# Side-chain swaps in a nanobody against an N-acetyltransferase domain-containing protein

The target is an N-acetyltransferase domain-containing protein, with this sequence: MEIKLYEKQYFDQLCVVMDMARMQELKSENLEPVFVALKEAPYLEYFLSCKIYVAIKKGRLVGFIGFKPGKIEFIYIDPNEQNKGIATKLMEKVITELQRPIRLEVFTNNEQAKALYEKFGFQTIETIIENWSDEYPVKFSQDTMELR

The starting nanobody, numbered sequentially like the target, is: DVQLVESGGGLVQPGGSLRLSCAASGFTSSIMTMGWFRQAPGKEREFIGAIITGGGSTYYAISERGRFTISRDNSKNTLYLQMNSLRPEDTAVYYCAAITYYIRLGDSEEAYNYWGQGTLVTVSS

Backbone model:
Amino acid sequence: MEIKLYEKQYFDQLCVVMDMARMQELKSENLEPVFVALKEAPYLEYFLSCKIYVAIKKGRLVGFIGFKPGKIEFIYIDPNEQNKGIATKLMEKVITELQRPIRLEVFTNNEQAKALYEKFGFQTIETIIENWSDEYPVKFSQDTMELR
Amino acid sequence: DVQLVESGGGLVQPGGSLRLSCAASGFTSSIMTMGWFRQAPGKEREFIGAIITGGGSTYYAISERGRFTISRDNSKNTLYLQMNSLRPEDTAVYYCAAITYYIRLGDSEEAYNYWGQGTLVTVSS
């Protein structure tokens, strides 16, 4: 498995992995109706403004991590490749590159992701409980975690 | 005709207070986050803070020192920035901005897809 910088040629594969992993994440929060495919998302420009590392396994993209100075913006693993240490390797790559403190956001109830971040030394510093929007008032809870 | 219109800027003495308003109109998509930025002369635009519209939670730039408070009215059409204990270094153009999609933490200007024209705040004796 190789970890390398995102290149434009990976865009279609990245979209496939993002859409699958994002739907999995949203289902766990009862937020499925807010799903938008990455290619159609209003946040696509912001997403691509991040620095992105991709994990490549036998020519296939299996995960990626996006970040900006001081924060990890997203990490997604192909649902069929989860629990194989891919997220750990992507986190190791980025944590050695970023200056401390490093922050990230995670759904409060995503215990698997939080366990991973806690192994790296991240600690919850704030929890927000919100409705998604006036038009879609489904509650969600989100943690800010910090690595000093 | 989506608009964000800031008001309430002006000249204020050091140590004074000022309340900025931002009126939002013409949005067809739900506004998920509203935020305040500022740009001082000769500096890059910087994030001040934001409010998540669904439940009203606020968050602020790490560098923010507690002098500024963000709020939103019950109609959810007006965003406020209360600025206290103003200093000459707070002199800047203040911008209201909005995000019409969910993002985990909208503290980067690239995340905001709608912007106001800005209102000038001058802090001078």
């Amino acid at each position: 498995m190789e970890i390398k910088l995102y290149e434009k040629q990976y865009f279609d594969q990245l979209c496939v992995v993002m859409d699958m992993a994002r739907m999995q994440e949203l289902k766990s929060e009862n937020l499925e109706p807010v799903f938008v495919a990455l290619k159609e998302a209003p946040y696509l420009e912001y997403f691509l403004s991040c620095k992105i590392y991709v994990a490549i396994k036998k020519g296939r993209l299996v995960g990626f991590i996006g970040f900006k100075p001081g924060k990890i913006e997203f990490i997604y693993i192909d649902p069929n490749e989860q629990n194989k240490g891919i997220a750990t390797k992507l986190m190791e790559k980025v944590i050695t590159e970023l200056q401390r403190p490093i922050r990230l956001e995670v759904f409060t109830n995503n215990e698997q992701a939080k366990a991973l971040y806690e192994k790296f030394g991240f600690q919850t510093i704030e929890t927000i409980i919100e409705n998604w929007s006036d038009e879609y008032p489904v509650k969600f809870s989100q943690d800010t975690m910090e690595l000093r | 005709d989506v608009q964000l219109v800031e008001s309430g800027g002006g000249l204020v003495q050091p140590g004074g207070s000022l309340r900025l308003s931002c009126a939002a109109s013409g949005f067809t998509s739900s506004i998920m986050t509203m935020g305040w930025f500022r740009q001082a002369p000769g500096k890059e635009r910087e994030f001040i803070g934001a409010i998540i519209t669904g439940g009203g939670s606020t968050y602020y730039a790490i560098s923010e020192r507690g002098r500024f408070t963000i709020s939103r009215d019950n109609s959810k059409n007006t965003l406020y920035l209360q600025m206290n204990s103003l200093r000459p270094e707070d002199t800047a153009v203040y911008y209201c901005a909005a995000i019409t999609y969910y993002i985990r933490l909208g503290d980067s200007e690239e995340a905001y897809n709608y912007w106001g024209q800005g209102t000038l705040v001058t802090v001078s004796s």

Every structure and every effect on binding described here comes from computation rather than experiment.

## 1. D107G

The CDR3 swap D107G is predicted to weaken binding. The aspartate forms a salt bridge with target K71, although it also lies near the like charge of target E73. Glycine removes the charge and may loosen the loop, but the mutant cannot be placed reliably enough to confirm either explanation.

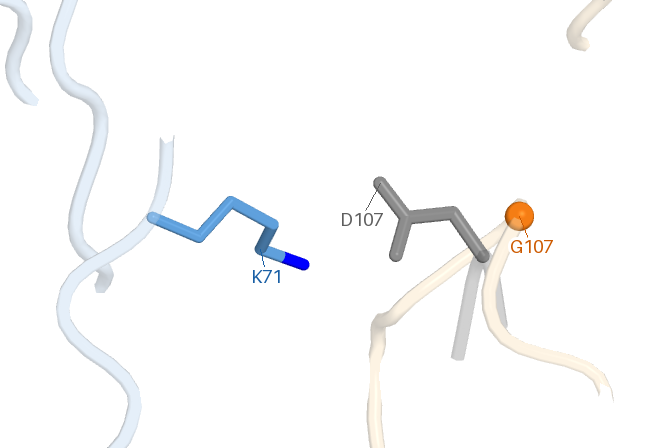
D107G beside target K71, with the old side chain in gray, the new one in orange and the target's residues in blue. In every panel, a dashed line is a polar contact in that particular model; the text goes by what most predictions agree on, which may be fewer bonds.

## 2. A111S

Computed binding goes down with A111S, also in CDR3. The alanine methyl rests against target Y46, where a hydroxyl may be less welcome. This remains a guess, since the mutant's binding geometry is uncertain.

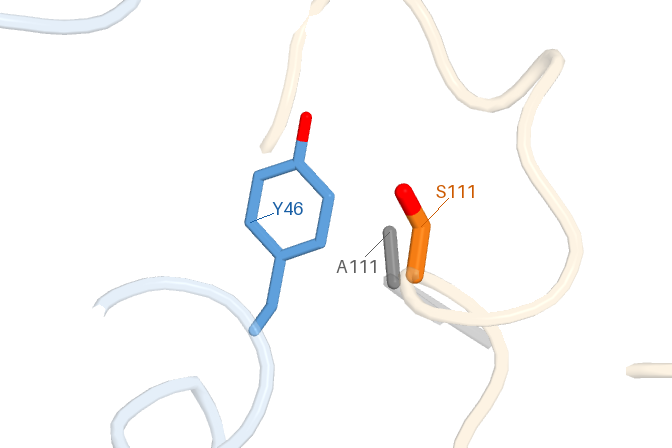
A111S beside target Y46.

## 3. I52R

I52R, in CDR2, is predicted to strengthen binding greatly, and this mutant becomes the current lead. Isoleucine presents only hydrocarbon to target E130. Arginine keeps that contact and adds a salt bridge, the likely source of the gain.

The surroundings adjust too. Binder G54 gains a backbone hydrogen bond to target N131, and binder R72 pairs with target D134. Binder G55 and S57 lose their backbone hydrogen bonds to E130, and S57 leaves target I128.

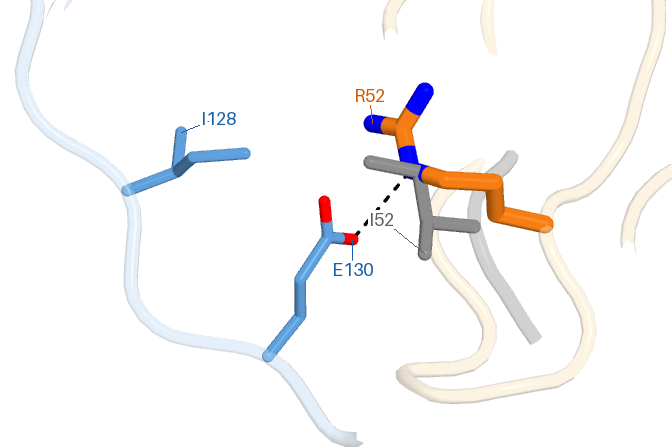
I52R with target I128 and E130.

## 4. G54S and S108D

Together, G54S in CDR2 and S108D in CDR3 are predicted to be beneficial, and both are carried forward. S54 lies against target S133 and D134, replacing glycine's bond to N131. Where S108 only grazes target Y46, D108 hydrogen-bonds to it and pairs with target K68. These gains apparently outweigh two lost salt bridges, from binder R72 to target D134 and binder D107 to target K71, though neither swap can be credited alone.

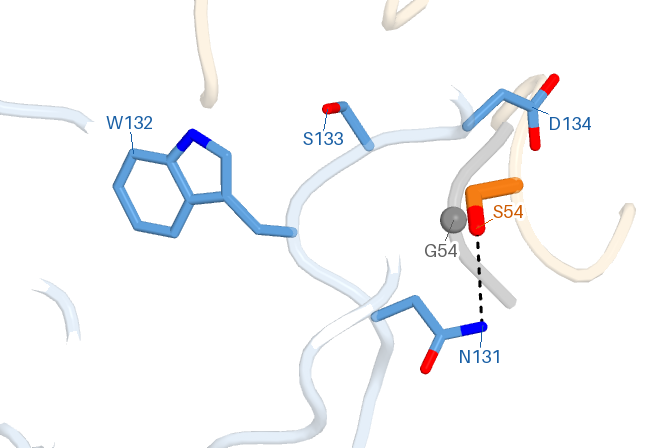
G54S with target N131, W132, S133 and D134.

## 5. Y102R

The calculation disfavors Y102R. This CDR3 tyrosine nestles against target E130, W132 and F140 and hydrogen-bonds to E130 and Q142. Arginine keeps the aromatic neighbors, forms a salt bridge with E130 and bonds to the W132 backbone. However, the Q142 bond disappears, as does the bond from binder D108 to target Y46. A ring with a polar tip seems to fit better than another positive charge.

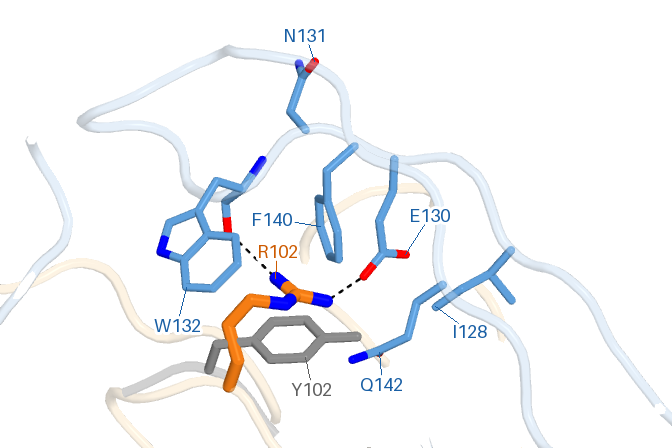
Y102R among target residues including E130, W132, F140 and Q142.

## 6. M32K

Computed binding drops sharply with M32K in CDR1. Both side chains touch target S133, but binder S30 and Y102 lose hydrogen bonds to target E135 and E130, respectively, and binder S54 parts from S133. A restored salt bridge from binder D107 to target K71 does not compensate. Lysine may pay a price for partly burying its charge without an acidic partner.

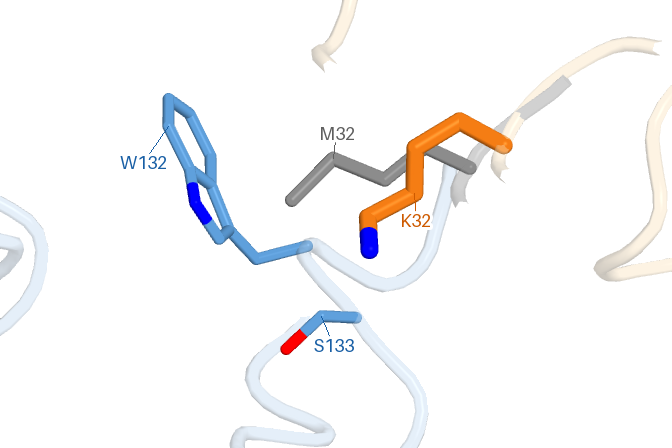
M32K with target W132 and S133.

## 7. S54F and E110Y

Combining S54F with the CDR3 swap E110Y is predicted to be deleterious. F54 gives up serine's contacts with target S133 and D134 and merely brushes N131. Y110 spreads across target helix residues E45, Y46 and S49, but forfeits glutamate's salt bridge to target K68. Either loss could be responsible.

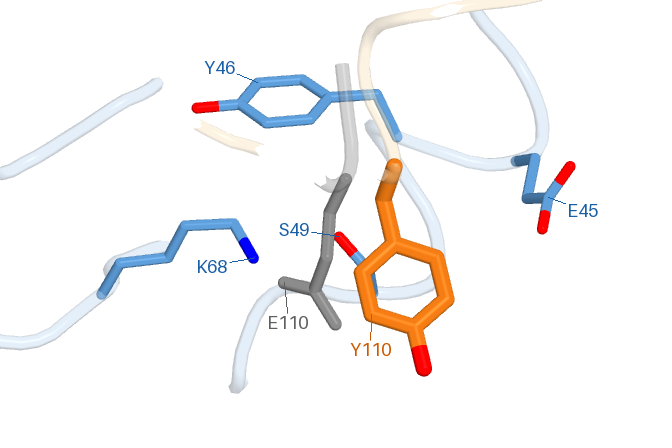
E110Y with target E45, Y46, S49 and K68.

## 8. S54N and T100Y

The pair S54N and T100Y is predicted to weaken binding. N54 bonds to the backbone of target N131 and still touches S133, but leaves D134. In CDR3, tyrosine at 100 makes as little contact with target P42 as threonine does. The cost may lie in hydrogen bonds lost elsewhere, from binder S30 to target E135 and binder D108 to target Y46.

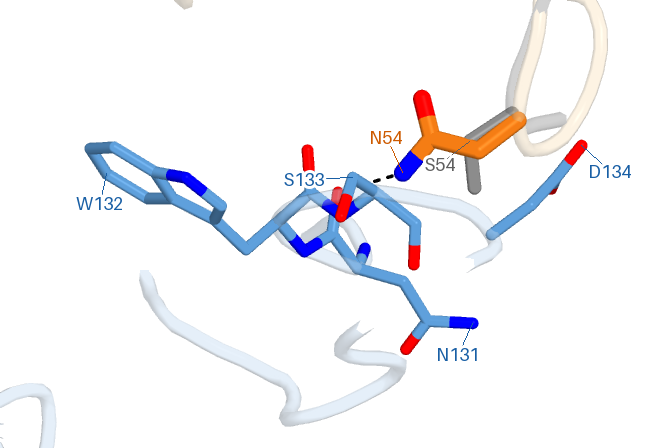
S54N with target N131, W132, S133 and D134.

## 9. S54L and Y101D

S54L with Y101D is strongly disfavored by the calculation. In the current lead, S54 meets target S133 and D134, while Y101 in CDR3 covers target P42 and Y43. The mutant has no dependable modelled arrangement. Plausibly, leucine suits the polar loop poorly, aspartate cannot replace ring-to-ring packing, or both.

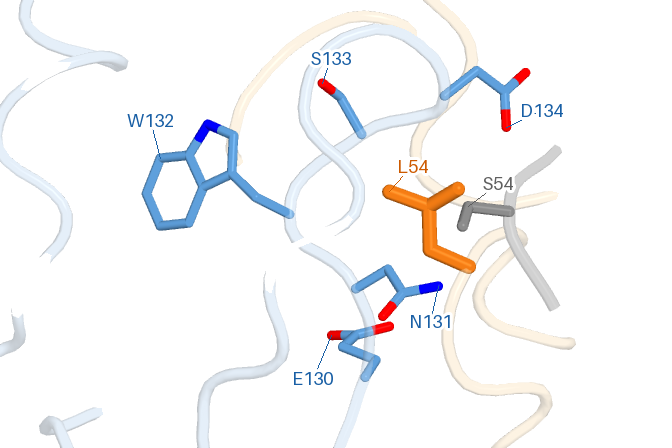
S54L beside the target segment from E130 to D134.

## 10. R104F

R104F, in CDR3, is predicted to weaken binding severely. Arginine lies along target strand residues E105 and I128 and forms a salt bridge with E126. Phenylalanine preserves the packing but loses the bridge, and binder Y102 also loses its hold on target E130. This acidic surface appears to need more than bulk.

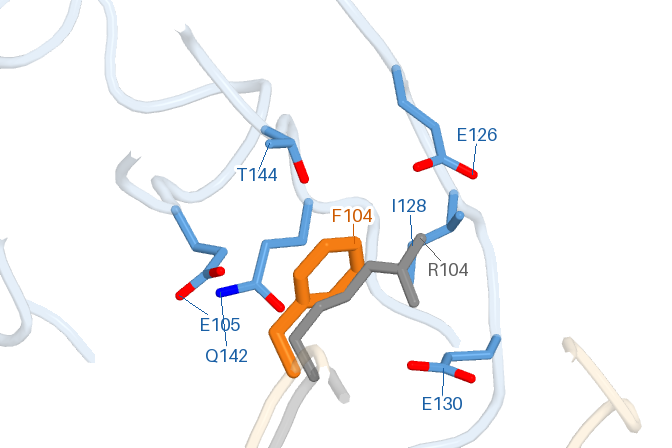
R104F among target residues including E105, E126, I128 and E130.

## 11. I103V

The CDR3 swap I103V is predicted to be neutral, and the current lead keeps isoleucine. The shorter valine loses steady contact with target Y46, while binder D108 settles against that ring and binder M32 reaches target W132. Either the isoleucine contact is worth little or these adjustments offset its loss.

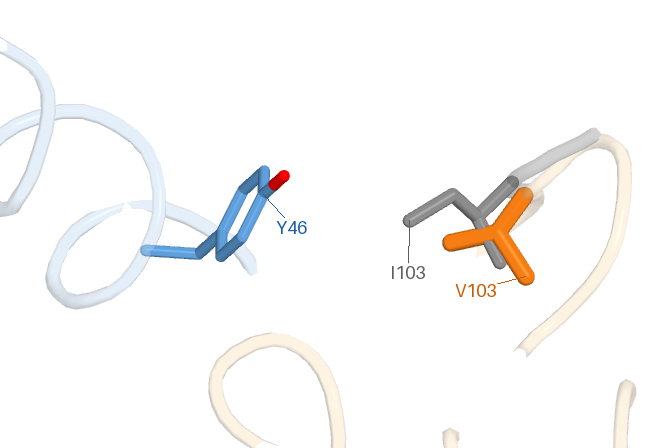
I103V beside target Y46.

## 12. D108E

With D108E, computed binding goes down. Both acids hydrogen-bond to target Y46, but the longer glutamate pairs with target K71 instead of K68 and approaches target E73. One extra methylene seems to carry the charge into a partly repulsive setting.

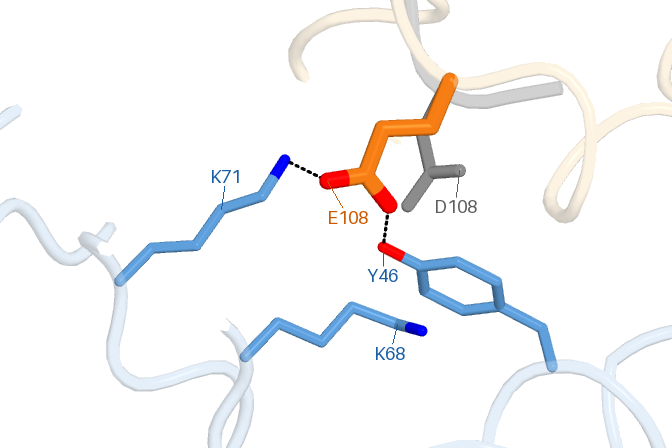
D108E with target Y46, K68 and K71.

## 13. S54Y and N113M

The mutant carrying S54Y and N113M is predicted to be highly deleterious. Y54 touches and hydrogen-bonds to target D134 but loses S133. CDR3 position 113 hardly reaches target P42 with either side chain. Crowding at 54 is possible, but the contacts do not explain so large a drop.

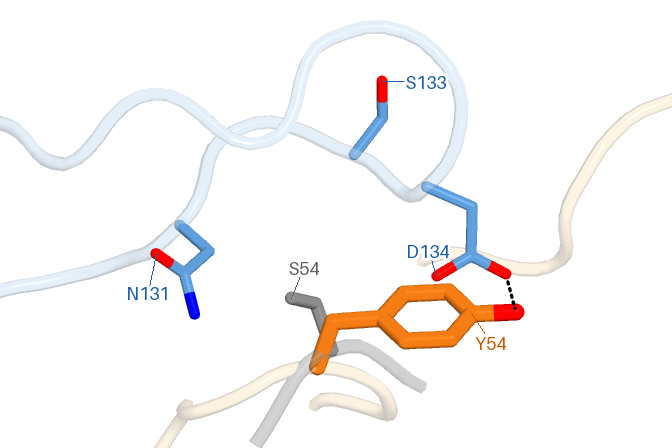
S54Y with target N131, S133 and D134.

## 14. Y101F

Y101F leaves computed binding essentially unchanged and is not carried forward. Phenylalanine retains the contacts with target P42 and Y43 and adds one with Y46. This suggests that the ring does the work and the hydroxyl is dispensable.

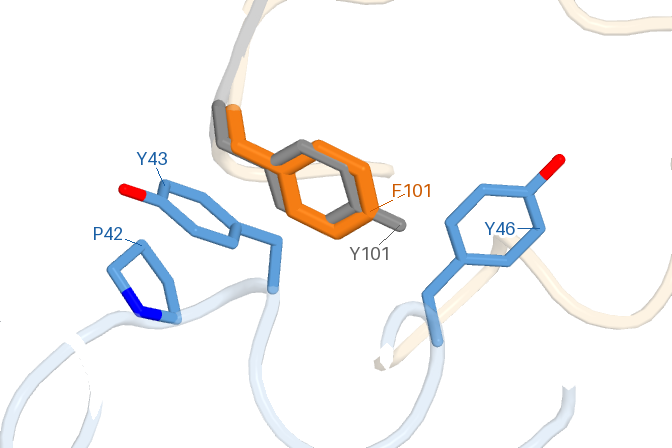
Y101F with target P42, Y43 and Y46.

## 15. Y102F and R104G

Computed binding falls steeply when Y102F accompanies R104G. F102 still meets target W132 and F140 but, lacking a hydroxyl, loses the hydrogen bonds to E130 and Q142. G104 abandons the salt bridge to target E126 and most of arginine's packing. New hydrogen bonds from binder S54 and S57 do not make up the difference, and the two swaps' shares cannot be separated.

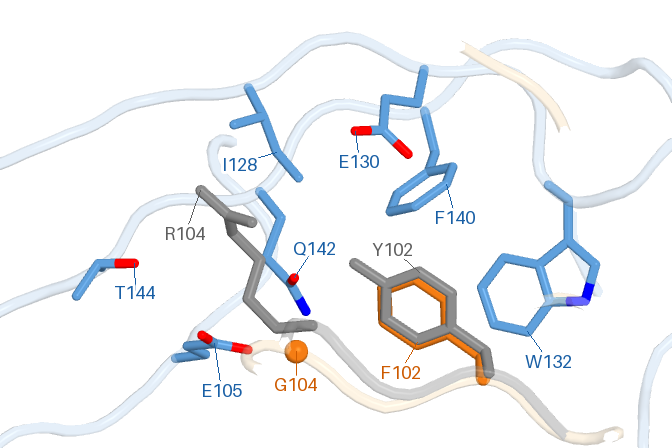
Y102F and R104G among target residues including E105, E130, W132, F140 and Q142.

## 16. R104S

R104S is disfavored by the calculation. Serine hydrogen-bonds to target E105 but reaches neither I128 nor E126. The penalty is milder than with phenylalanine, perhaps because a small polar group suits these acidic surroundings better than a nonpolar ring.

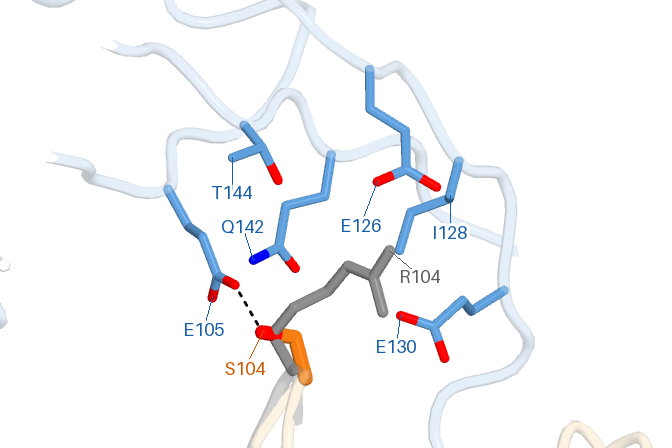
R104S among target residues including E105, E126 and I128.

## 17. I103L

The predicted effect of I103L is neutral, so isoleucine stays. Leucine only skims target Y46 and E73, and binder D108 loses its hydrogen bond to Y46. As with valine, close packing from position 103 appears to matter little.

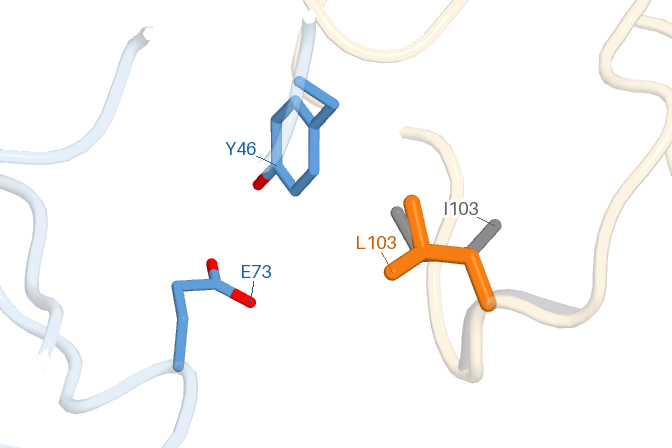
I103L with target Y46 and E73.

## 18. S57R

S57R, in CDR2, is predicted to strengthen binding and is kept. Serine has no stable target contact in the current lead, whereas arginine extends over target I128 and forms a salt bridge with E130. Binder R104 also gains hydrogen bonds to target Q142, and binder M32 meets target W132. Arginine's reach and charge probably both help.

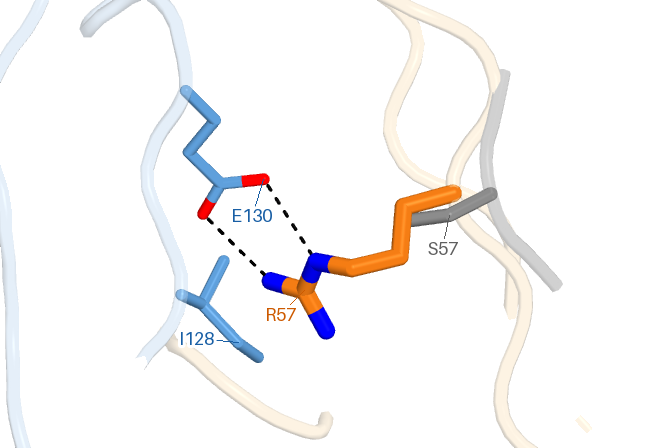
S57R with target I128 and E130.

## What the target wants from a binder

The best design of the series carries I52R, G54S, S57R and S108D, and is predicted to bind far more strongly than the starting nanobody.

Its sequence is: DVQLVESGGGLVQPGGSLRLSCAASGFTSSIMTMGWFRQAPGKEREFIGAIRTSGGRTYYAISERGRFTISRDNSKNTLYLQMNSLRPEDTAVYYCAAITYYIRLGDDEEAYNYWGQGTLVTVSS

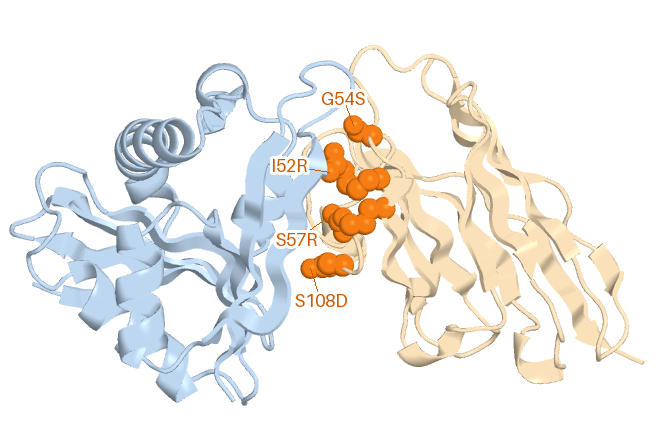
The whole final complex, with the target in pale blue, the binder in pale orange and the side chains that differ from the start as orange spheres.

The predictions favor a binder that matches two oppositely charged patches. Arginines at binder positions 52 and 57 pair with target E130, and another at 104 pairs with target E126. Acids at binder positions 108 and 110 meet target K68 beside Y46, with aspartate preferred to the longer glutamate at 108.

They also favor two aromatic residues in CDR3: tyrosine or phenylalanine at 101 against target P42 and Y43, and tyrosine at 102, which combines packing against target W132 and F140 with hydrogen bonding. Binder position 103 accepts isoleucine, valine or leucine. Serine is the best-supported choice at binder position 54, although every swap there comes paired with another.

The calculation argues against replacing binder R104, putting a positive charge at 32 or 102, and, in the starting nanobody, placing glycine at 107 or serine at 111. Added charge appears to help where it reaches an opposite charge without displacing a well-fitted side chain or approaching a like charge.